Minibinder variants against DivK

The target, the polar-differentiation response regulator DivK from Paraburkholderia: MCGRILLADHDDDALTCLANLLEGMGYETASTRSRDELLQAARDFQPNVVIVDHAMPGMDRHGVTAVLRARNPGHTMLLIALTGWGRSSDGDALIAAGYDVHLVKPVGVDQLRFILSMIDA

The starting design, an 81-residue minibinder: GDYRVKLQYDAEEDVFRVRVLVDGEIVRQLKVRIDDDGNATLVEVVILAPVDDDPPYPPFTLTDEDGDPVTINARLFPRRN

Modelled complex:
Amino acid sequence: MCGRILLADHDDDALTCLANLLEGMGYETASTRSRDELLQAARDFQPNVVIVDHAMPGMDRHGVTAVLRARNPGHTMLLIALTGWGRSSDGDALIAAGYDVHLVKPVGVDQLRFILSMIDA
Amino acid sequence: GDYRVKLQYDAEEDVFRVRVLVDGEIVRQLKVRIDDDGNATLVEVVILAPVDDDPPYPPFTLTDEDGDPVTINARLFPRRN
């Protein structure tokens, strides 16, 4: 088992698809469907990576990234935001909001392999 | 220094835009393309400032479009050990 990836999306089909993809790569996953579930699961699951669909309600409020980090001191998490739009300005705003990585849906196997390969080095 | 890497996917160019920061300042900007075989190629690098000779992470090596190795002093996460 290479690591733990926490997923957050209100779309069940998207969660299932992404979880299956990541589990096929050897990761353990947990899925959440709300901001409150995400915050609780981050404490319980202690993920190395958190992937959030930024369209999920509550994700653009009150610095979710800051809350995740503040509630899990000493635990390093890579925070990835998924969006439906790939404009450069959209990515800049997400980086400023505290995400480490911005990806545009649909997310490819090769893109995920690239991002995740940089974690273990 | 505080060494950070941020990535964003640019769908119009089909590249990852990679920013390497030291103490909050961008020192490198890269474009990396993932081809159909899953290979990562460095398409562009912009050097904005020197970096220390001894970064807190091991260097990361990519291949440029000519097939030559390019060493990047950056990781998405610092190694804990």

At the starting site, the binder's first strand paired with the target's backbone at D100 and H102. Binder L7, F16 and L76 met a hydrophobic patch spanning target L78, V101, L103, F114, I115 and M118, while binder K6 and R19 formed salt bridges to target D100 and D92.

All structures and outcomes here came from a prediction model and may differ from real binding. Each variant was built on and compared with the reference, the best design up to that point.

1. K6I+Y9I+R19Y scored below the reference, the starting design. The edits removed the charges paired with target D100 and D92, along with the ring lying against target L103 and V104. The model could not place the variant reliably, so no single cause could be identified.

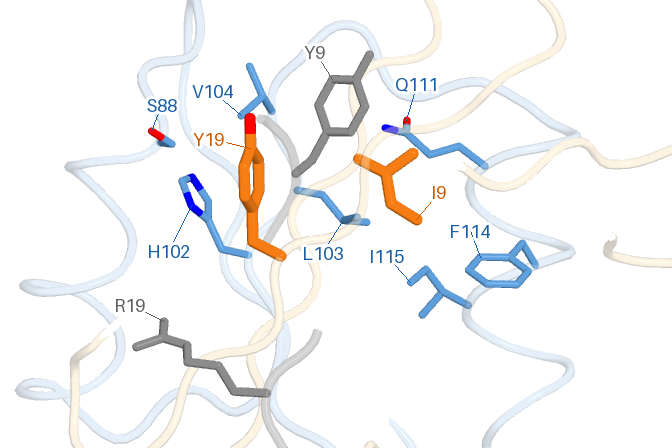
Y9I and R19Y with target residues including H102, L103 and V104; in close-ups, old side chains are gray, new ones orange and target residues blue. Here and below, any dashes link polar atoms that lie close in one sampled model; a bond that most other predictions lack is treated as absent in the text.

2. Q8V+Y9L+F16Y was also expected to be a weaker binder. Valine could not repeat Q8's hydrogen bond to the backbone of target S88, and tyrosine added a hydroxyl where F16 had met target L103, F114 and I115. Burying that polar group may have been costly, but the variant's placement was uncertain.

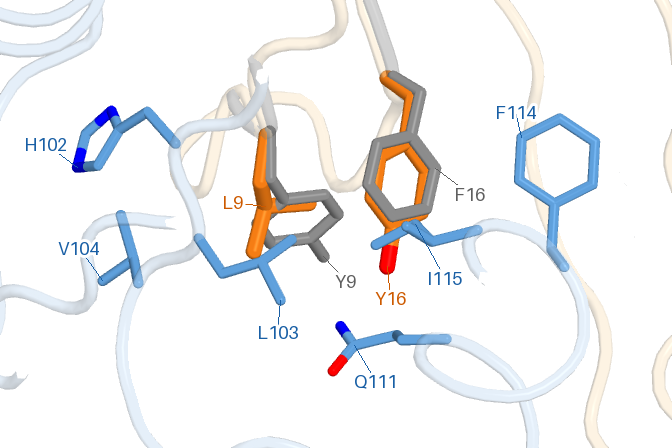
F16Y and Y9L with target L103, V104, F114 and I115.

3. R19H+R75Y+R80K scored lower, with no dependable binding geometry. The binder's loop residues R75 and R80 had only grazed the target, whereas R19 had paired with target D92. A shorter, mostly neutral histidine would be a poor replacement in that salt bridge, though its share of the loss was unknown.

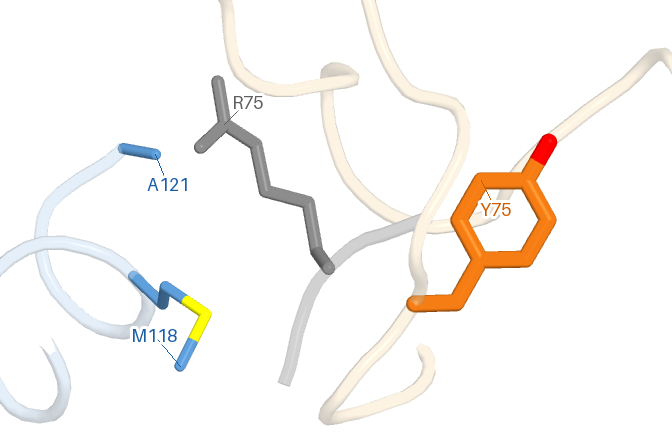
R75Y with target M118 and A121.

4. Y9E+F60R+F77N fell below the reference. Aromatic rings that had rested on target L103, M118 and L78, respectively, became charged or polar groups. These probably suited the nonpolar surfaces poorly, and the model found no convincing complex.

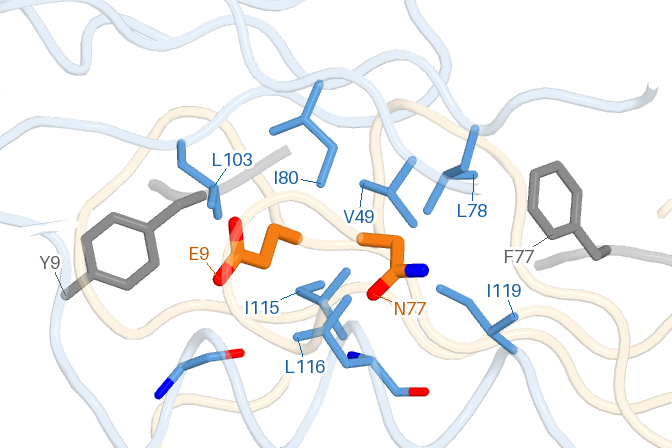
F77N and Y9E, laid onto the earlier design's pose, with target L78, L103 and I119.

5. With K6H+D10N, binding was predicted to weaken. Binder K6 had lain along target I95 and ended at D100, while binder D10 only brushed target G86. Losing lysine's reach and charge was a plausible cause, although no reliable structure emerged to support it.

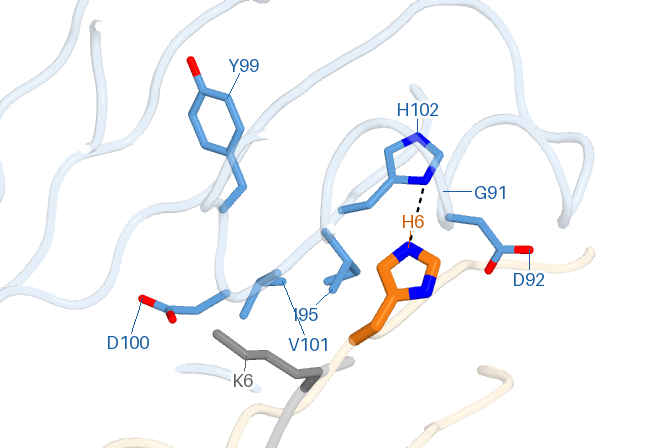
K6H with target I95 and D100.

6. Q8S+Y9F scored above the starting design and became the reference. Binder S8 gave up the hydrogen bond to target S88 but fitted against G91 and H102. Binder F9 kept the backbone pairing with target H102 and the contact with V104, losing L103, and binder L76 lost touch with target I115. These contacts did not clearly explain the gain.

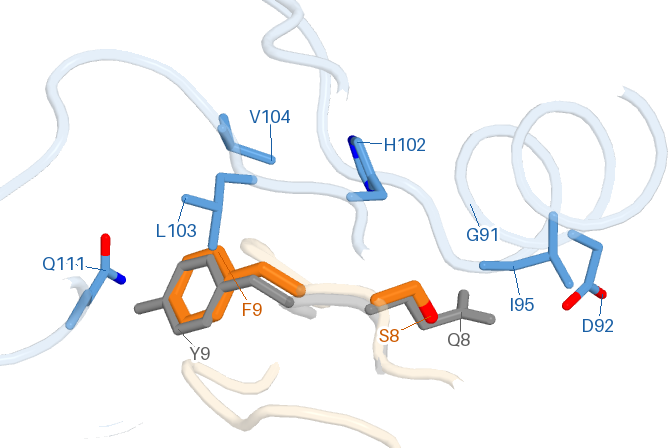
Y9F and Q8S with target G91, H102 and V104.

7. D10E+R19Q scored far below the new reference and could not be placed with confidence. Binder D10 had only skimmed target G86 and S88. Glutamine removed the charge that binder R19 had offered target D92, the more obvious loss, but lengthening the acid at position 10 may also have mattered.

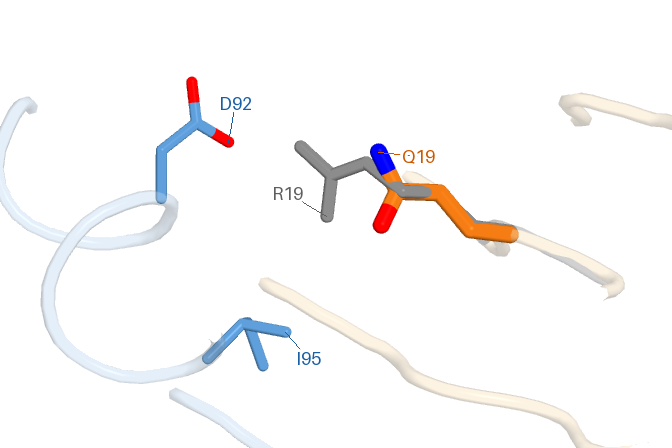
R19Q with target D92 and I95.

8. L7A+G38Y was expected to be a much weaker binder. L7 had reached from the paired strand to target V101, F114, I115 and M118, a space alanine would leave largely empty. Tyrosine also added bulk where binder G38 had passed close to target D110. Without a trustworthy structure, either explanation remained possible.

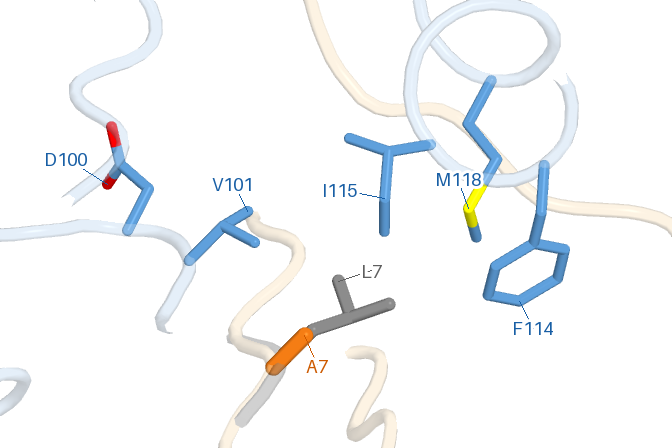
L7A with target V101, F114, I115 and M118.

9. E12D+F16E+L62V scored far lower, leaving the binder's position unresolved. Binder E12 and L62 had been marginal contacts, but F16 had nestled among target L103, Q111, F114 and I115. A carboxylate in that mostly nonpolar setting was the likeliest problem.

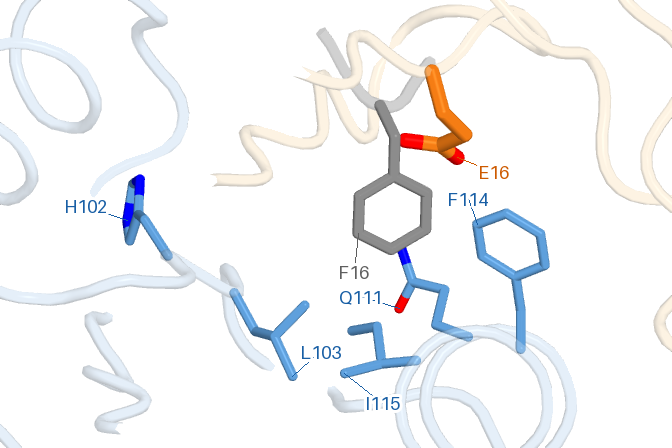
F16E with target L103, Q111, F114 and I115.

10. For K6H+F16L+R80M, predicted binding was much weaker. The variant gave up both the salt bridge to target D100 and the aromatic ring beside target F114, while binder R80 had hardly been involved. Leucine kept the hydrophobic character with less surface, but no credible complex was available to separate the effects.

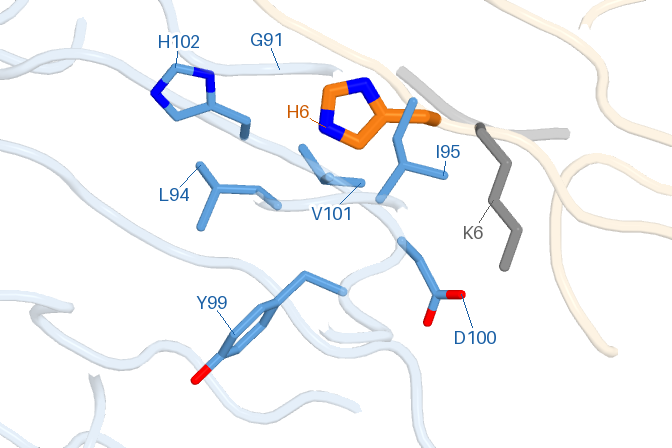
K6H with target I95, Y99 and D100.

11. L7I+R79G scored higher and was carried forward. Binder I7 preserved the strand pairing and the contacts with target V101, I115 and M118, though not F114; its branched side chain generally suits a strand. Binder R79 had only grazed target I119, whereas G79 made a backbone hydrogen bond to target M77. Binder L76 regained target I115 and bonded to the backbone of M118, while binder R17 and F77 lost contacts. Glycine's flexibility may have helped the loop settle.

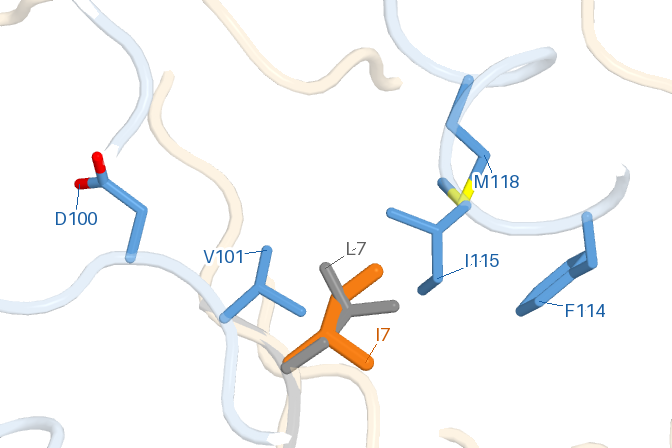
L7I with target V101, F114, I115 and M118.

12. A11G+L76K+R80Y came in far below the reference, with no reliable placement. Binder L76 had been surrounded by target L78, V101, I115, M118 and I119, an unfavorable setting for lysine's charge. Glycine may also have loosened the loop where binder A11 bonded to target G86. Binder R80 had had no lasting contact to lose.

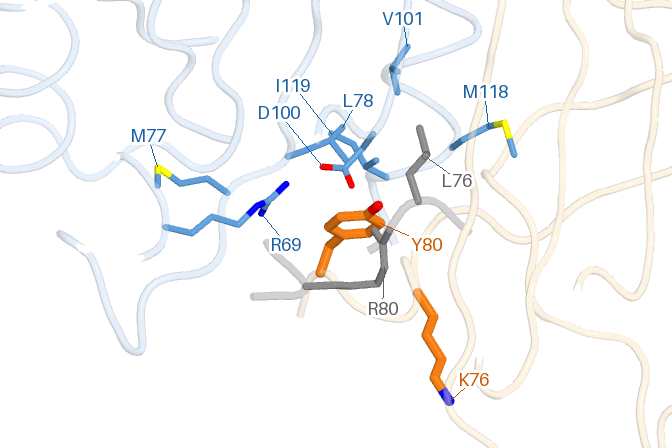
L76K and R80Y, laid onto the earlier design's pose, with target L78, V101, M118 and I119.

13. I34L+G79Y+R80Q was expected to be a stronger binder and became the reference. Binder I34 had touched only target F114, but leucine, branching farther from the backbone, also reached D110 and Q111. Binder Y79 exchanged the backbone bond to target M77 for contact with R69, Q80 hydrogen-bonded to target T76, and R75 settled against target M118. Each edit brought a new contact, so the credit could not be assigned.

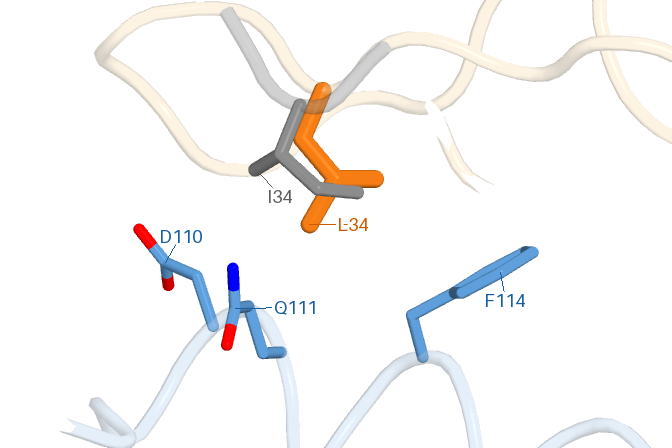
I34L with target D110, Q111 and F114.

14. V5Y+F9Q+D10H scored below the reference. Binder Y5 and H10, at previously marginal positions, reached target M118 and S88. Q9 kept the pairing with target H102 and added a hydrogen bond to the V104 backbone, and binder R17 gained a salt bridge to target D92. However, binder S8 lost target H102, and R75 lost target S117 and M118. Those losses, or replacing a nonpolar ring with an amide, may have outweighed the additions.

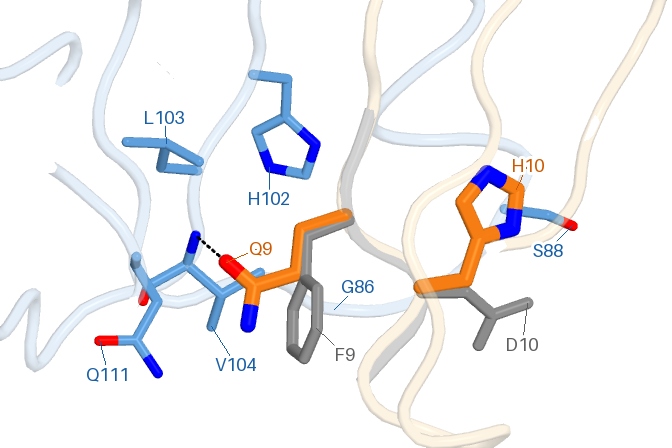
F9Q and D10H with target S88, H102 and V104.

15. R19H+Y57R+P58E was predicted to bind more weakly. Binder H19 did not retain the salt bridge to target D92. Binder Y57 had rested against target D120, with P58 just within reach, but neither replacement held a contact, even though arginine could in principle pair with that acid. Binder R75 moved against target D120, which apparently did not compensate.

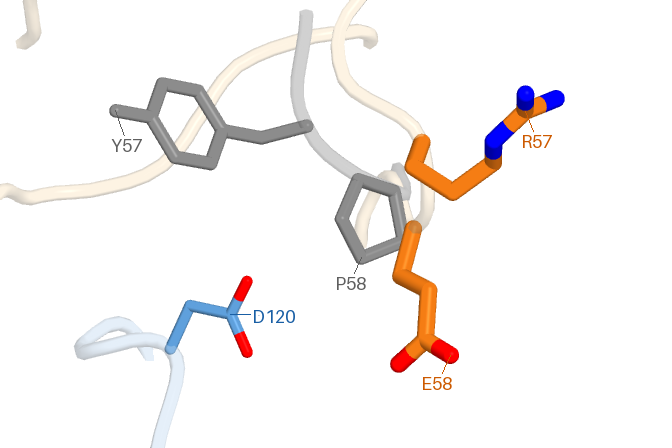
Y57R and P58E with target D120.

16. Y57F+Y79A scored lower. Without its hydroxyl, binder residue 57 no longer held contact with target D120, and A79 lost target R69, only brushing T76. Binder F60 also lost target S117, and binder L76 its backbone bond to target D120. The modelled hold on the target's C-terminal end seemed to have loosened.

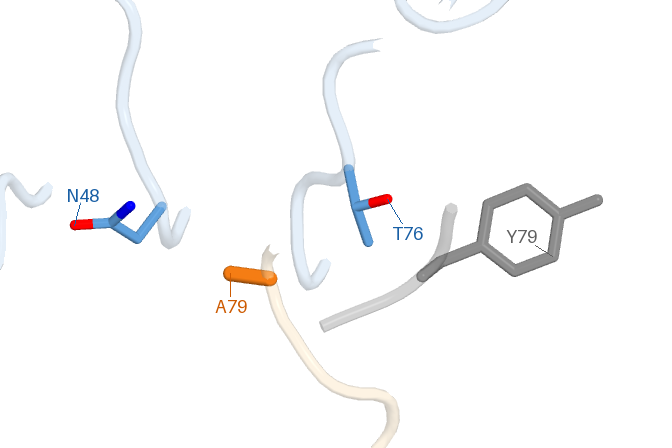
Y79A, with the old binder laid onto the new pose, beside target N48 and T76.

17. V18I+F77M+Y79G scored above the reference and replaced it. The larger binder I18 reached target M118, where valine had made no lasting contact. Binder G79 gave up target R69 but restored the backbone bond to target M77, so tyrosine was evidently not essential there. Binder position 77 stayed peripheral, shifting from target L78 toward D120, which binder R75 now also touched.

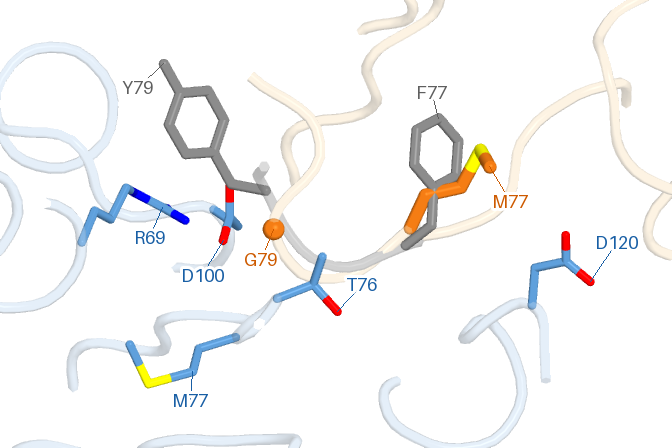
Y79G and F77M with target R69, T76, M77 and D120.

18. F60Y+M77Q was expected to bind more strongly and was kept. Binder Y60 retained the ring's contacts with target F114, S117 and M118 and added a hydrogen bond to S117, while binder R75 lost its bond to that serine's backbone. Binder Q77, like the methionine, scarcely touched the target. The new hydroxyl was the more apparent explanation, though it was not tested alone.

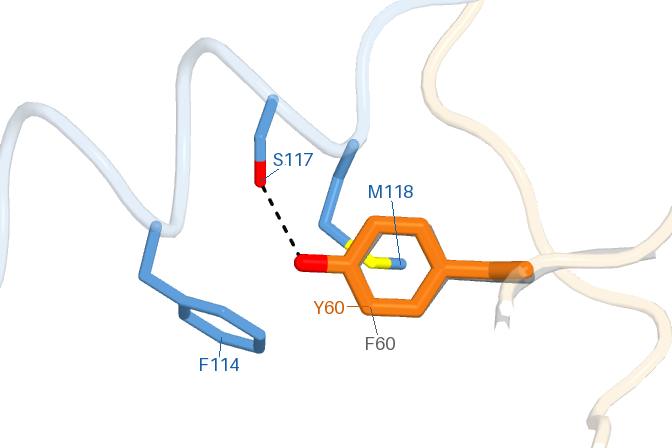
F60Y with target F114, S117 and M118.

Variant 18 was the best overall, scoring far above the start with a confidently modelled interface. It carried L7I+Q8S+Y9F+V18I+I34L+F60Y+F77Q+R79G+R80Q.

Its sequence: GDYRVKISFDAEEDVFRIRVLVDGEIVRQLKVRLDDDGNATLVEVVILAPVDDDPPYPPYTLTDEDGDPVTINARLQPGQN

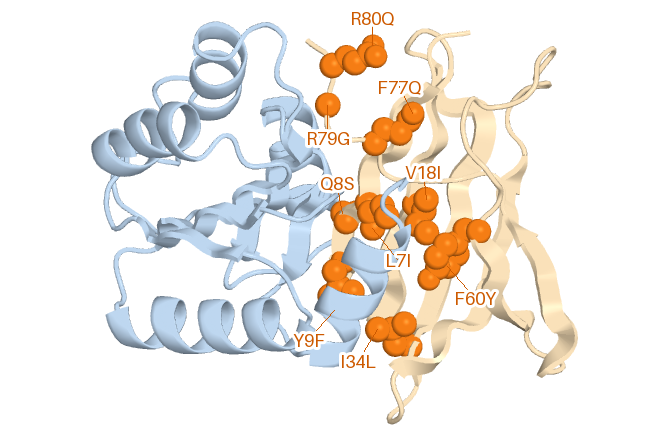
The final complex, with the target pale blue, the binder pale orange and side chains that differ from the start as orange spheres.

Since edits always came in groups, preferences at single positions remained inferences. The predictions favored a binder strand paired with target D100 and H102, with a small serine at binder position 8 and phenylalanine at 9. Bulky hydrophobic side chains at binder positions 7, 16, 34 and 76 covered the patch around target V101, L103, F114, I115 and M118. At the rim, the model favored long, positive side chains at binder positions 6 and 19 for target D100 and D92, and tyrosines at 57 and 60 for target D120 and S117. Glycine at 79 allowed a backbone bond to target M77, while position 77 tolerated a polar residue. The changes to avoid, by these predictions, were placing charges in the hydrophobic patch, shrinking the side chains that filled it, and removing either salt bridge.